Biochemist: The target is an RNA-binding S4 domain-containing protein, with this sequence: MAHPDGAASDVPIRDASIRLGQFLKLAGLIDSGADAKSVISDGLVRVNGDVETRRGRQLRGGDVVVFDGRGARVTAG

The starting antibody Fv, numbered sequentially along each chain, is: VH: QVQLVQSGAEVKKPGASVKVSCKASGYTFTSYVQHWVRQAPGQGLEWIGEFWIGYYNPNYNEKFKSKATMTVDTSTNTAYMELSSLRSEDTAVYYCASSWNVYFFSKIDYWGQGTLVTVSS VL: DIQMTQSPSSLSASVGDRVTITCSASSSLSRRYWYQQKPGKAPKLLIYDTDKTQSGVPSRFSGSGSGTDYTFTISSLQPEDIATYYCQQGMGPPLTFGQGTKVEIK

Predicted starting complex, target first:
Amino acid sequence: MAHPDGAASDVPIRDASIRLGQFLKLAGLIDSGADAKSVISDGLVRVNGDVETRRGRQLRGGDVVVFDGRGARVTAG
Amino acid sequence: QVQLVQSGAEVKKPGASVKVSCKASGYTFTSYVQHWVRQAPGQGLEWIGEFWIGYYNPNYNEKFKSKATMTVDTSTNTAYMELSSLRSEDTAVYYCASSWNVYFFSKIDYWGQGTLVTVSS
Amino acid sequence: DIQMTQSPSSLSASVGDRVTITCSASSSLSRRYWYQQKPGKAPKLLIYDTDKTQSGVPSRFSGSGSGTDYTFTISSLQPEDIATYYCQQGMGPPLTFGQGTKVEIK
């Protein structure tokens, strides 16, 4: 099988931006039992390829968030 | 098909540096996450870091931040890792490896053949 | 760092035996990846996302688990399965591997 093109879930937001901690939950990137604050502060989340440690980081359309081998892209609502 | 071809074995003295190359082919280089992993003789696998090629962003294992420098050359589809201030405990096989896209960065699909770096005192 | 503990460190089994390797992590949220490494060769991905089989991998290889405890199973051991097997967590950074399990044929 040829490698499929990678596809993130496009996750629309209602406002112009969303905080990283809220987006992890909205996109389903945090499984049950995960605490968004701790996984972010521990440096386990990447935004656009950079490790991000602030759960209040504002995300806008086009931003790519990955955690634990899964990812999502923010889209405008 | 994706291939990762690494440069040949190196023998170095303590204090020297070495630069290992990893040439990729078969898919768009910039859509991959490039990893470097080492394996000392008789030992397990140890992740050195990753490079998000399309974003030109490296992330290092803290243990290796002062030892390894990862770079890429997108014009030649080649990743590099330079190891500095070599010591005998840096003797290992160094693998380049890749995840086929950024959303599955933890799934390491493809591995180079490995480059043995021997540091002899 | 998320610590990975594989058990056992080595095993010997007969052709046709069911082989089970466990991988425990210091965190309950990490998915598991399993690699096969034959002597002198690079690792080869067998299982990703805990229970999904990489294309081209024989069906006798499987993975399962949740929380902190994950298993890798070879349902019927074959001579070509002699290798060291590594589990990996993918939450990182750093990405970390178990110490490996050497599988031999009696």

Structural biologist: Every structure and every effect on binding here is a computed prediction, not a laboratory measurement.

Biochemist: With VH E50W, VH Y55N and VL S55Y, would the binder hold the target more firmly?

Structural biologist: No, far less firmly, the prediction says. In the starting design, CDR-H2 residue E50 forms a salt bridge with target R46, and VH Y55 rests on target N48. VL S55 only grazes the target. The mutant has no reliable pose, but tryptophan cannot replace that charge pairing, which may be part of the cost.

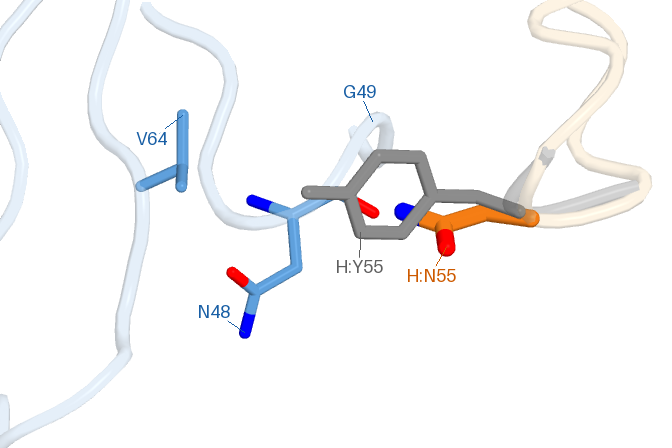
VH Y55N near target N48, G49 and V64, laid onto the earlier pose, with the old side chain gray, the new one orange and target residues blue. The close-ups each come from a single predicted structure, whose polar contacts are dashed; the description keeps to bonds found in a majority of the models.

Biochemist: Can I order VL K52D, G92Q and P93Y without worrying about losing binding?

Structural biologist: No, predicted binding drops sharply. In CDR-L3, P93 lies against target L44 and R46, with G92 just brushing them, while VL K52 has no steady contact. The mutant cannot be placed with confidence. Replacing both a glycine and a proline could reshape the loop.

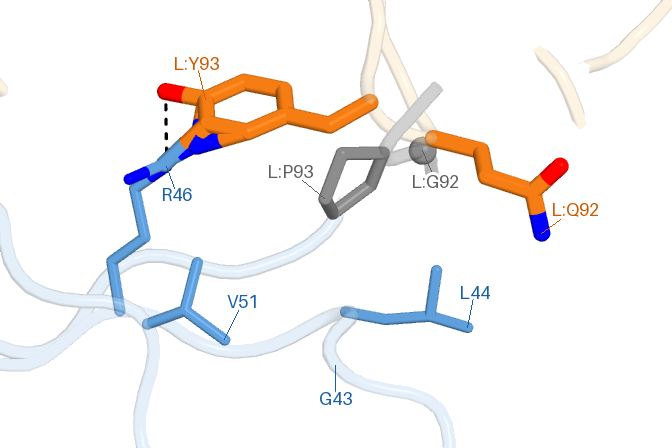
VL P93Y and G92Q beside target L44 and R46.

Biochemist: Do VL S55N and G92E leave binding unchanged?

Structural biologist: No, computed binding goes down. Both original residues make only glancing contact and the mutant's pose is uncertain, so the contacts don't explain it. Possibly CDR-L3 needs the backbone freedom of glycine.

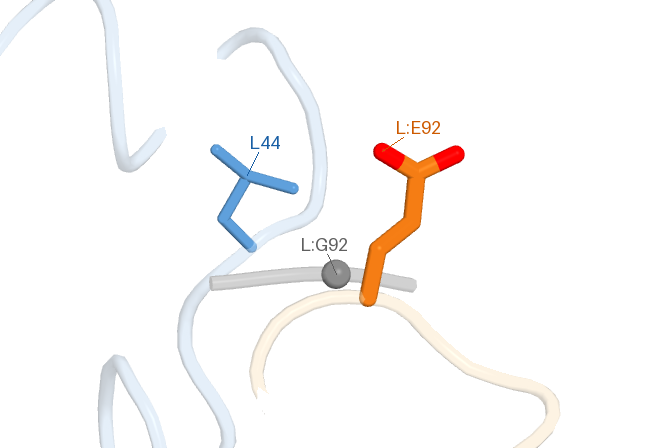
VL G92E near target L44.

Biochemist: Assess whether VH N59H and V102T damage binding.

Structural biologist: They do; modelled binding suffers. VH N59, in CDR-H2, hydrogen-bonds to the backbone of target G49 and leans on target V51. VH V102, in CDR-H3, skims target V66. No dependable pose emerges, though a histidine ring might fit poorly where the smaller amide sits.

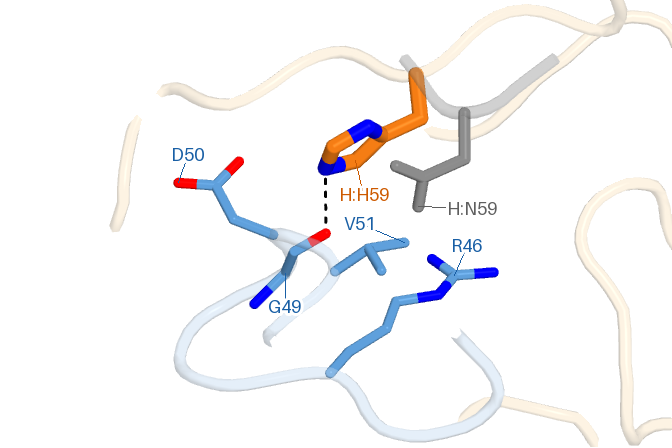
VH N59H among target R46, G49, D50 and V51.

Biochemist: With VH W52E and F105W, is binding tightened or loosened?

Structural biologist: Greatly loosened, by the look of the prediction, with no trustworthy pose. VH W52 covers target R46, G49 and V66, and VH F105 also presses on R46 and V66. Glutamate probably suits that partly hydrophobic surface badly, although the larger ring at 105 could contribute.

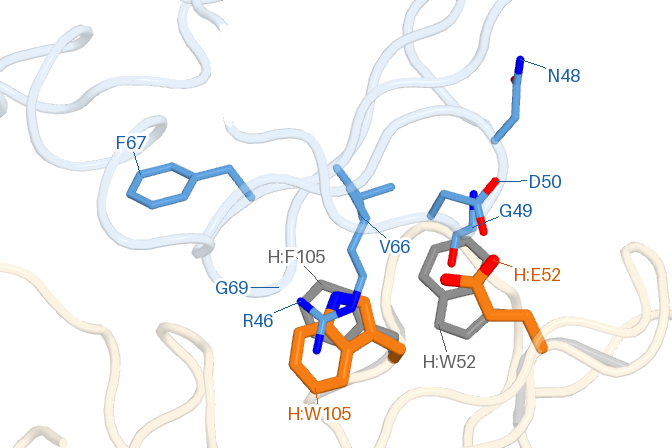
VH F105W and W52E laid onto the earlier pose, near target R46, G49 and V66.

Biochemist: Predict the effect of VH Y103S, VH F105Y and VL R31S on complex formation.

Structural biologist: It is predicted to be about the same, though the pose shifts. VH 103 gives up packing on target A8, V64 and G71 for a backbone hydrogen bond with G71. VH 105 leaves target R46, keeps V66 and pairs with the G69 backbone. In CDR-L1, serine removes a like charge beside target R70, and its backbone bonds to target D68. Gains and losses seem to cancel, and the starting design remains the current lead.

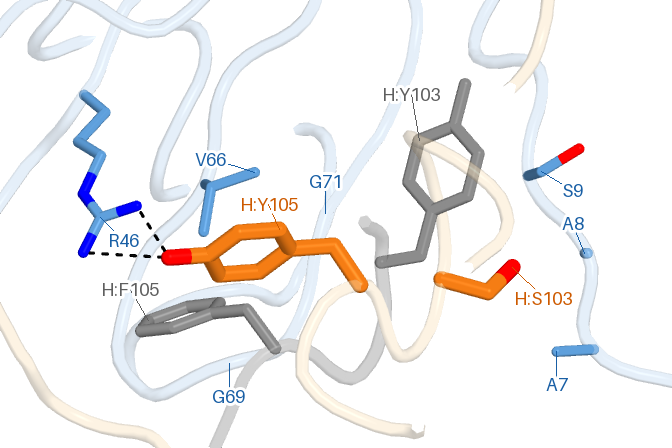
VH Y103S and F105Y with target A8, R46, V66, G69 and G71.

Biochemist: Would VH F104E with VL R31N and P93D give a firmer hold?

Structural biologist: No, a weaker one is expected. VH F104 only brushes target G69, VL R31 lies against target R70, and VL P93 against target L44 and R46. Acids might seem suited to this arginine-bearing surface, but no convincing pose appears, so the cause is unclear.

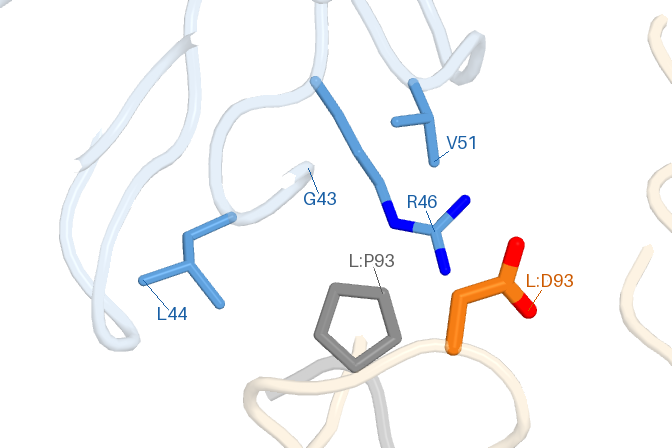
VL P93D near target L44 and R46.

Biochemist: Can I order VH Y55S with VL R31Y and expect to keep binding?

Structural biologist: No, predicted binding falls. Serine removes the ring resting on target N48, while tyrosine removes the positive charge next to target R70. The pose is unresolved, but any relief from repulsion apparently fails to pay for the changes.

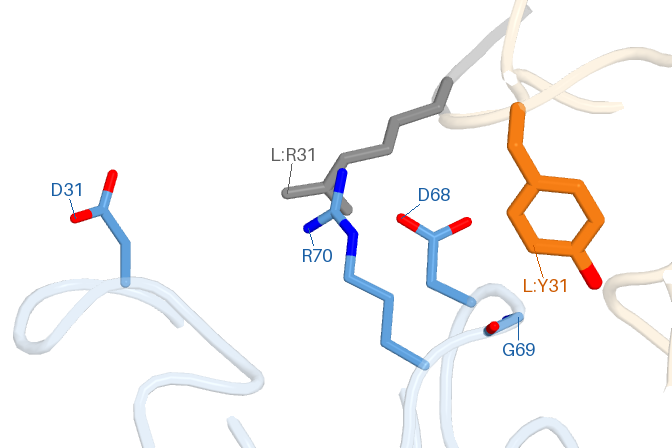
VL R31Y with target D31, D68, G69 and R70.

Biochemist: Is binding unchanged by VH Y103W, VH F105S and VL P93M?

Structural biologist: No, it goes down steeply in the model, which finds no clear placement. VH Y103 normally lies on target A8, V64 and G71. The other mutations replace the rings flanking target R46, and serine in particular probably cannot cover target V66 as phenylalanine does.

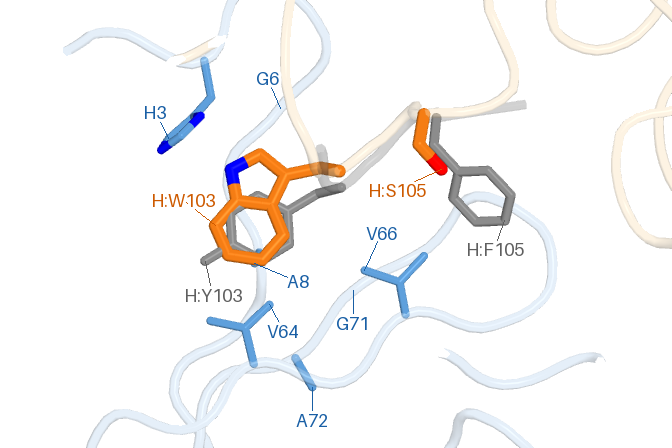
VH Y103W and F105S near target A8, V64, V66 and G71.

Biochemist: Assess whether VH S106L and VL G90F harm binding.

Structural biologist: They don't; predicted binding improves greatly, and this mutant becomes the current lead. Both original residues barely reach the target around G69. Now L106, in CDR-H3, packs against target V66, G69, R70 and G71, while F90, in CDR-L3, rests on G69. Both also form part of a shifted pose, in which L106 hydrogen-bonds backbone to backbone with G69 and VH W52 moves off target R46 and onto V64.

Glycine leaves the target's backbone exposed, so larger hydrophobic side chains plausibly fill space over it. The two mutations arrive together, so neither can take sole credit.

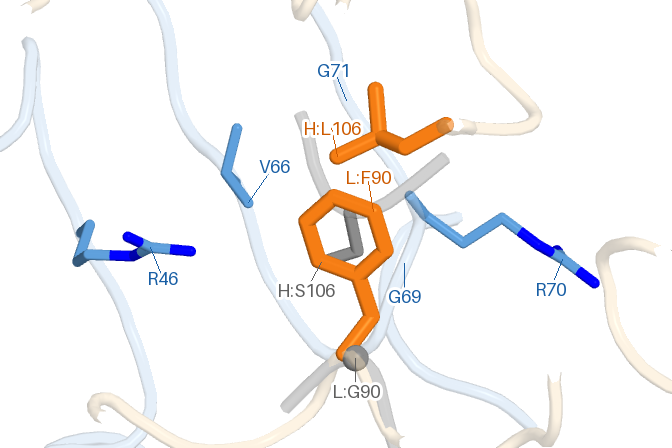
VH S106L and VL G90F near target V66, G69, R70 and G71, with the old binder laid onto the new pose.

Biochemist: On that lead, do VL D49E and L95T tighten or loosen binding?

Structural biologist: They loosen it markedly, going by the prediction. VL D49, in CDR-L2, forms a salt bridge with target R70, whereas glutamate merely lies against it. Threonine at VL 95 loses a faint touch on target R46. The charge is conserved, so the acid's length may matter, though L95 could also be supporting its loop.

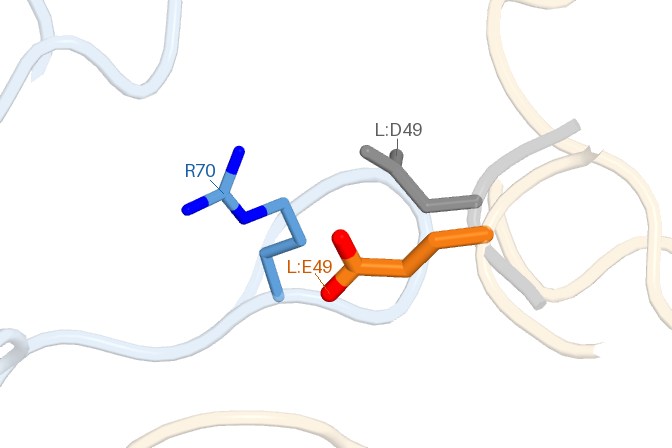
VL D49E beside target R70.

Biochemist: Predict what VH Y55F, N57K and V102R do to complex formation.

Structural biologist: It is predicted to be disfavoured. VH F55 keeps its packing but loses the hydrogen bond to the target G62 backbone. VH K57 trades hydrogen bonds with target N48 and D50 for a salt bridge with D50. VH R102 pairs with target D10, but abandons target A8 and V64 and brings a positive charge close to target R73. The new salt bridges apparently do not make up for the rest.

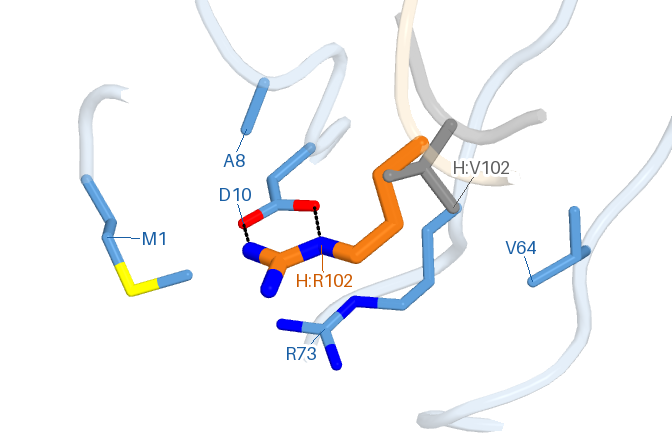
VH V102R among target A8, D10, V64 and R73.

Biochemist: With VH G54E, VH Y55F and VL M91R, would the target be held more firmly?

Structural biologist: Yes, more firmly in the prediction, and all three carry forward into the current lead. In CDR-H2, E54 forms a salt bridge with target R73 where glycine had no steady contact. In CDR-L3, R91 keeps methionine's packing on target L44, F67 and D68, and adds a salt bridge and a backbone hydrogen bond with D68. VH F55 still covers target N48 and V64, without the bond to G62. The likely lesson is to add complementary charge while preserving packing, though no mutation is isolated.

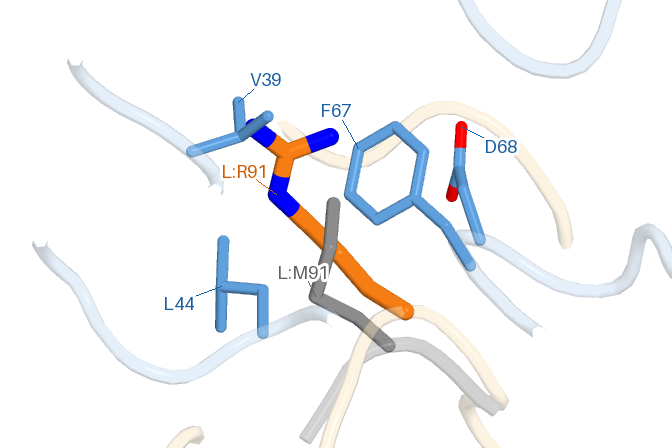
VL M91R against target L44, F67 and D68.

Biochemist: Can I safely order VH E50I and N101S on top of that?

Structural biologist: No, expected binding drops heavily. VH I50 loses the salt bridge with target R46, and S101, in CDR-H3, no longer reaches target V66. The pose shifts, and VH W52 lifts off target N48 and V64. Both mutants lacking E50 fare very badly, which suggests an anchoring role, although each carries other mutations.

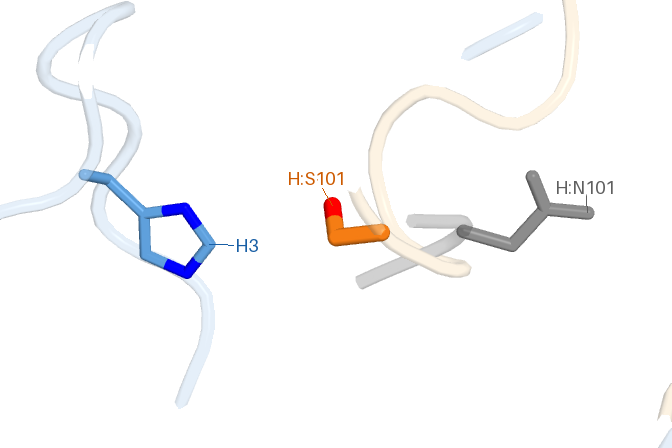
VH N101S near target H3, with the old binder laid onto the new pose.

Biochemist: Do VH N101T, VH V102R and VL S30Y leave binding as it is?

Structural biologist: No, modelled binding declines. VH T101 loses the packing on target V66. VH R102 again gains target D10, but leaves V64 and sits near the like-charged R73. In CDR-L1, S30 hydrogen-bonds to target D68, which tyrosine hardly touches. Any of these could contribute.

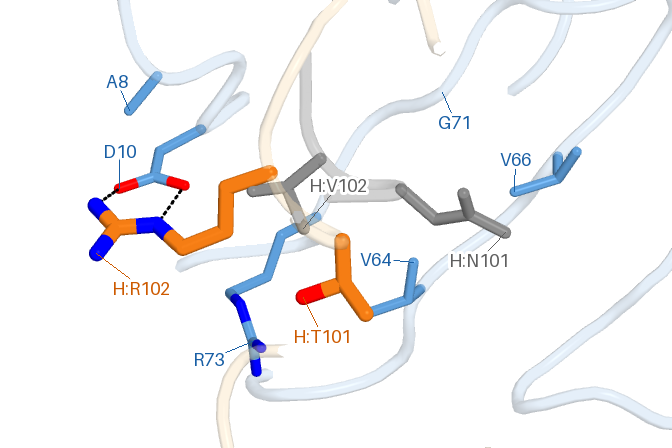
VH V102R and N101T with target A8, D10, V64, V66 and R73.

Biochemist: Assess whether VH F104E with VL S30Y damages binding.

Structural biologist: It does; computed binding suffers. In the current lead, VH F104 nestles against target G28, L29 and R70 and shares a backbone hydrogen bond with G71. Glutamate keeps only fleeting contacts and forms no salt bridge with R70, so this spot seems to prefer a hydrophobic ring. VL Y30 also loses the bond to target D68.

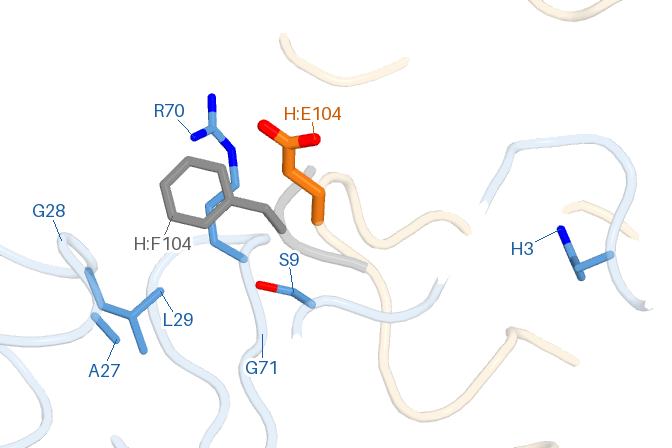
VH F104E near target G28, L29, R70 and G71.

Biochemist: With VL S30Y, D51S and P93I, is binding tighter or looser?

Structural biologist: Looser, as modelled. VL Y30 packs on target D68 but lacks serine's hydrogen bond. VL I93 keeps target R46 and loses L44, and nearby VL R91 loses its backbone bond with D68. VL 51 has no steady contact either way. A small hydroxyl side chain at 30 and proline at 93 probably fit better.

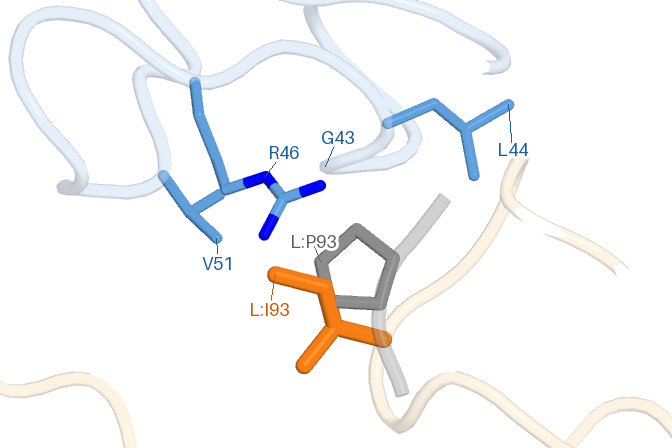
VL P93I beside target L44 and R46.

Biochemist: Which design is best overall?

Structural biologist: The one carrying VH G54E, Y55F and S106L with VL G90F and M91R. It has a confidently modelled interface and is predicted to bind far better than the start. Its sequence is: VH: QVQLVQSGAEVKKPGASVKVSCKASGYTFTSYVQHWVRQAPGQGLEWIGEFWIEFYNPNYNEKFKSKATMTVDTSTNTAYMELSSLRSEDTAVYYCASSWNVYFFLKIDYWGQGTLVTVSS VL: DIQMTQSPSSLSASVGDRVTITCSASSSLSRRYWYQQKPGKAPKLLIYDTDKTQSGVPSRFSGSGSGTDYTFTISSLQPEDIATYYCQQFRGPPLTFGQGTKVEIK

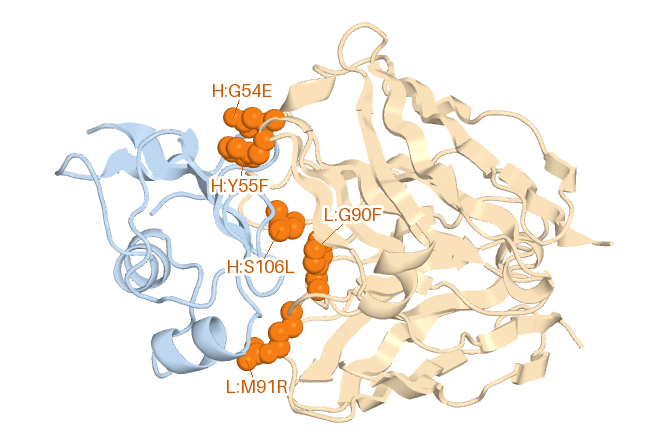
The whole final complex, with the target pale blue, the binder pale orange and side chains that differ from the start as orange spheres.

Biochemist: So what does this target want from a binder?

Structural biologist: The predictions favor hydrophobic cover over target V64, V66 and the G69 to G71 stretch, supplied by VH W52, F55, V102 and L106 and VL F90, with VH F104 reaching target L29 and R70. Backbone hydrogen bonds from CDR-H3 and CDR-L3 accompany that packing.

Around it, they favor matched charges: VH E50 for target R46, VH E54 for R73, VL D49 for R70 and VL R91 for D68. Small polar side chains suit VL 30, facing target D68, and VH 57, facing N48 and D50.

They argue against removing the acid at VH 50, lengthening it at VL 49, putting glutamate at VH 52 or 104, placing arginine at VH 102 or tyrosine at VL 30, and replacing VL G92 or P93. These mutations all appear in combinations, so each warning is an inference.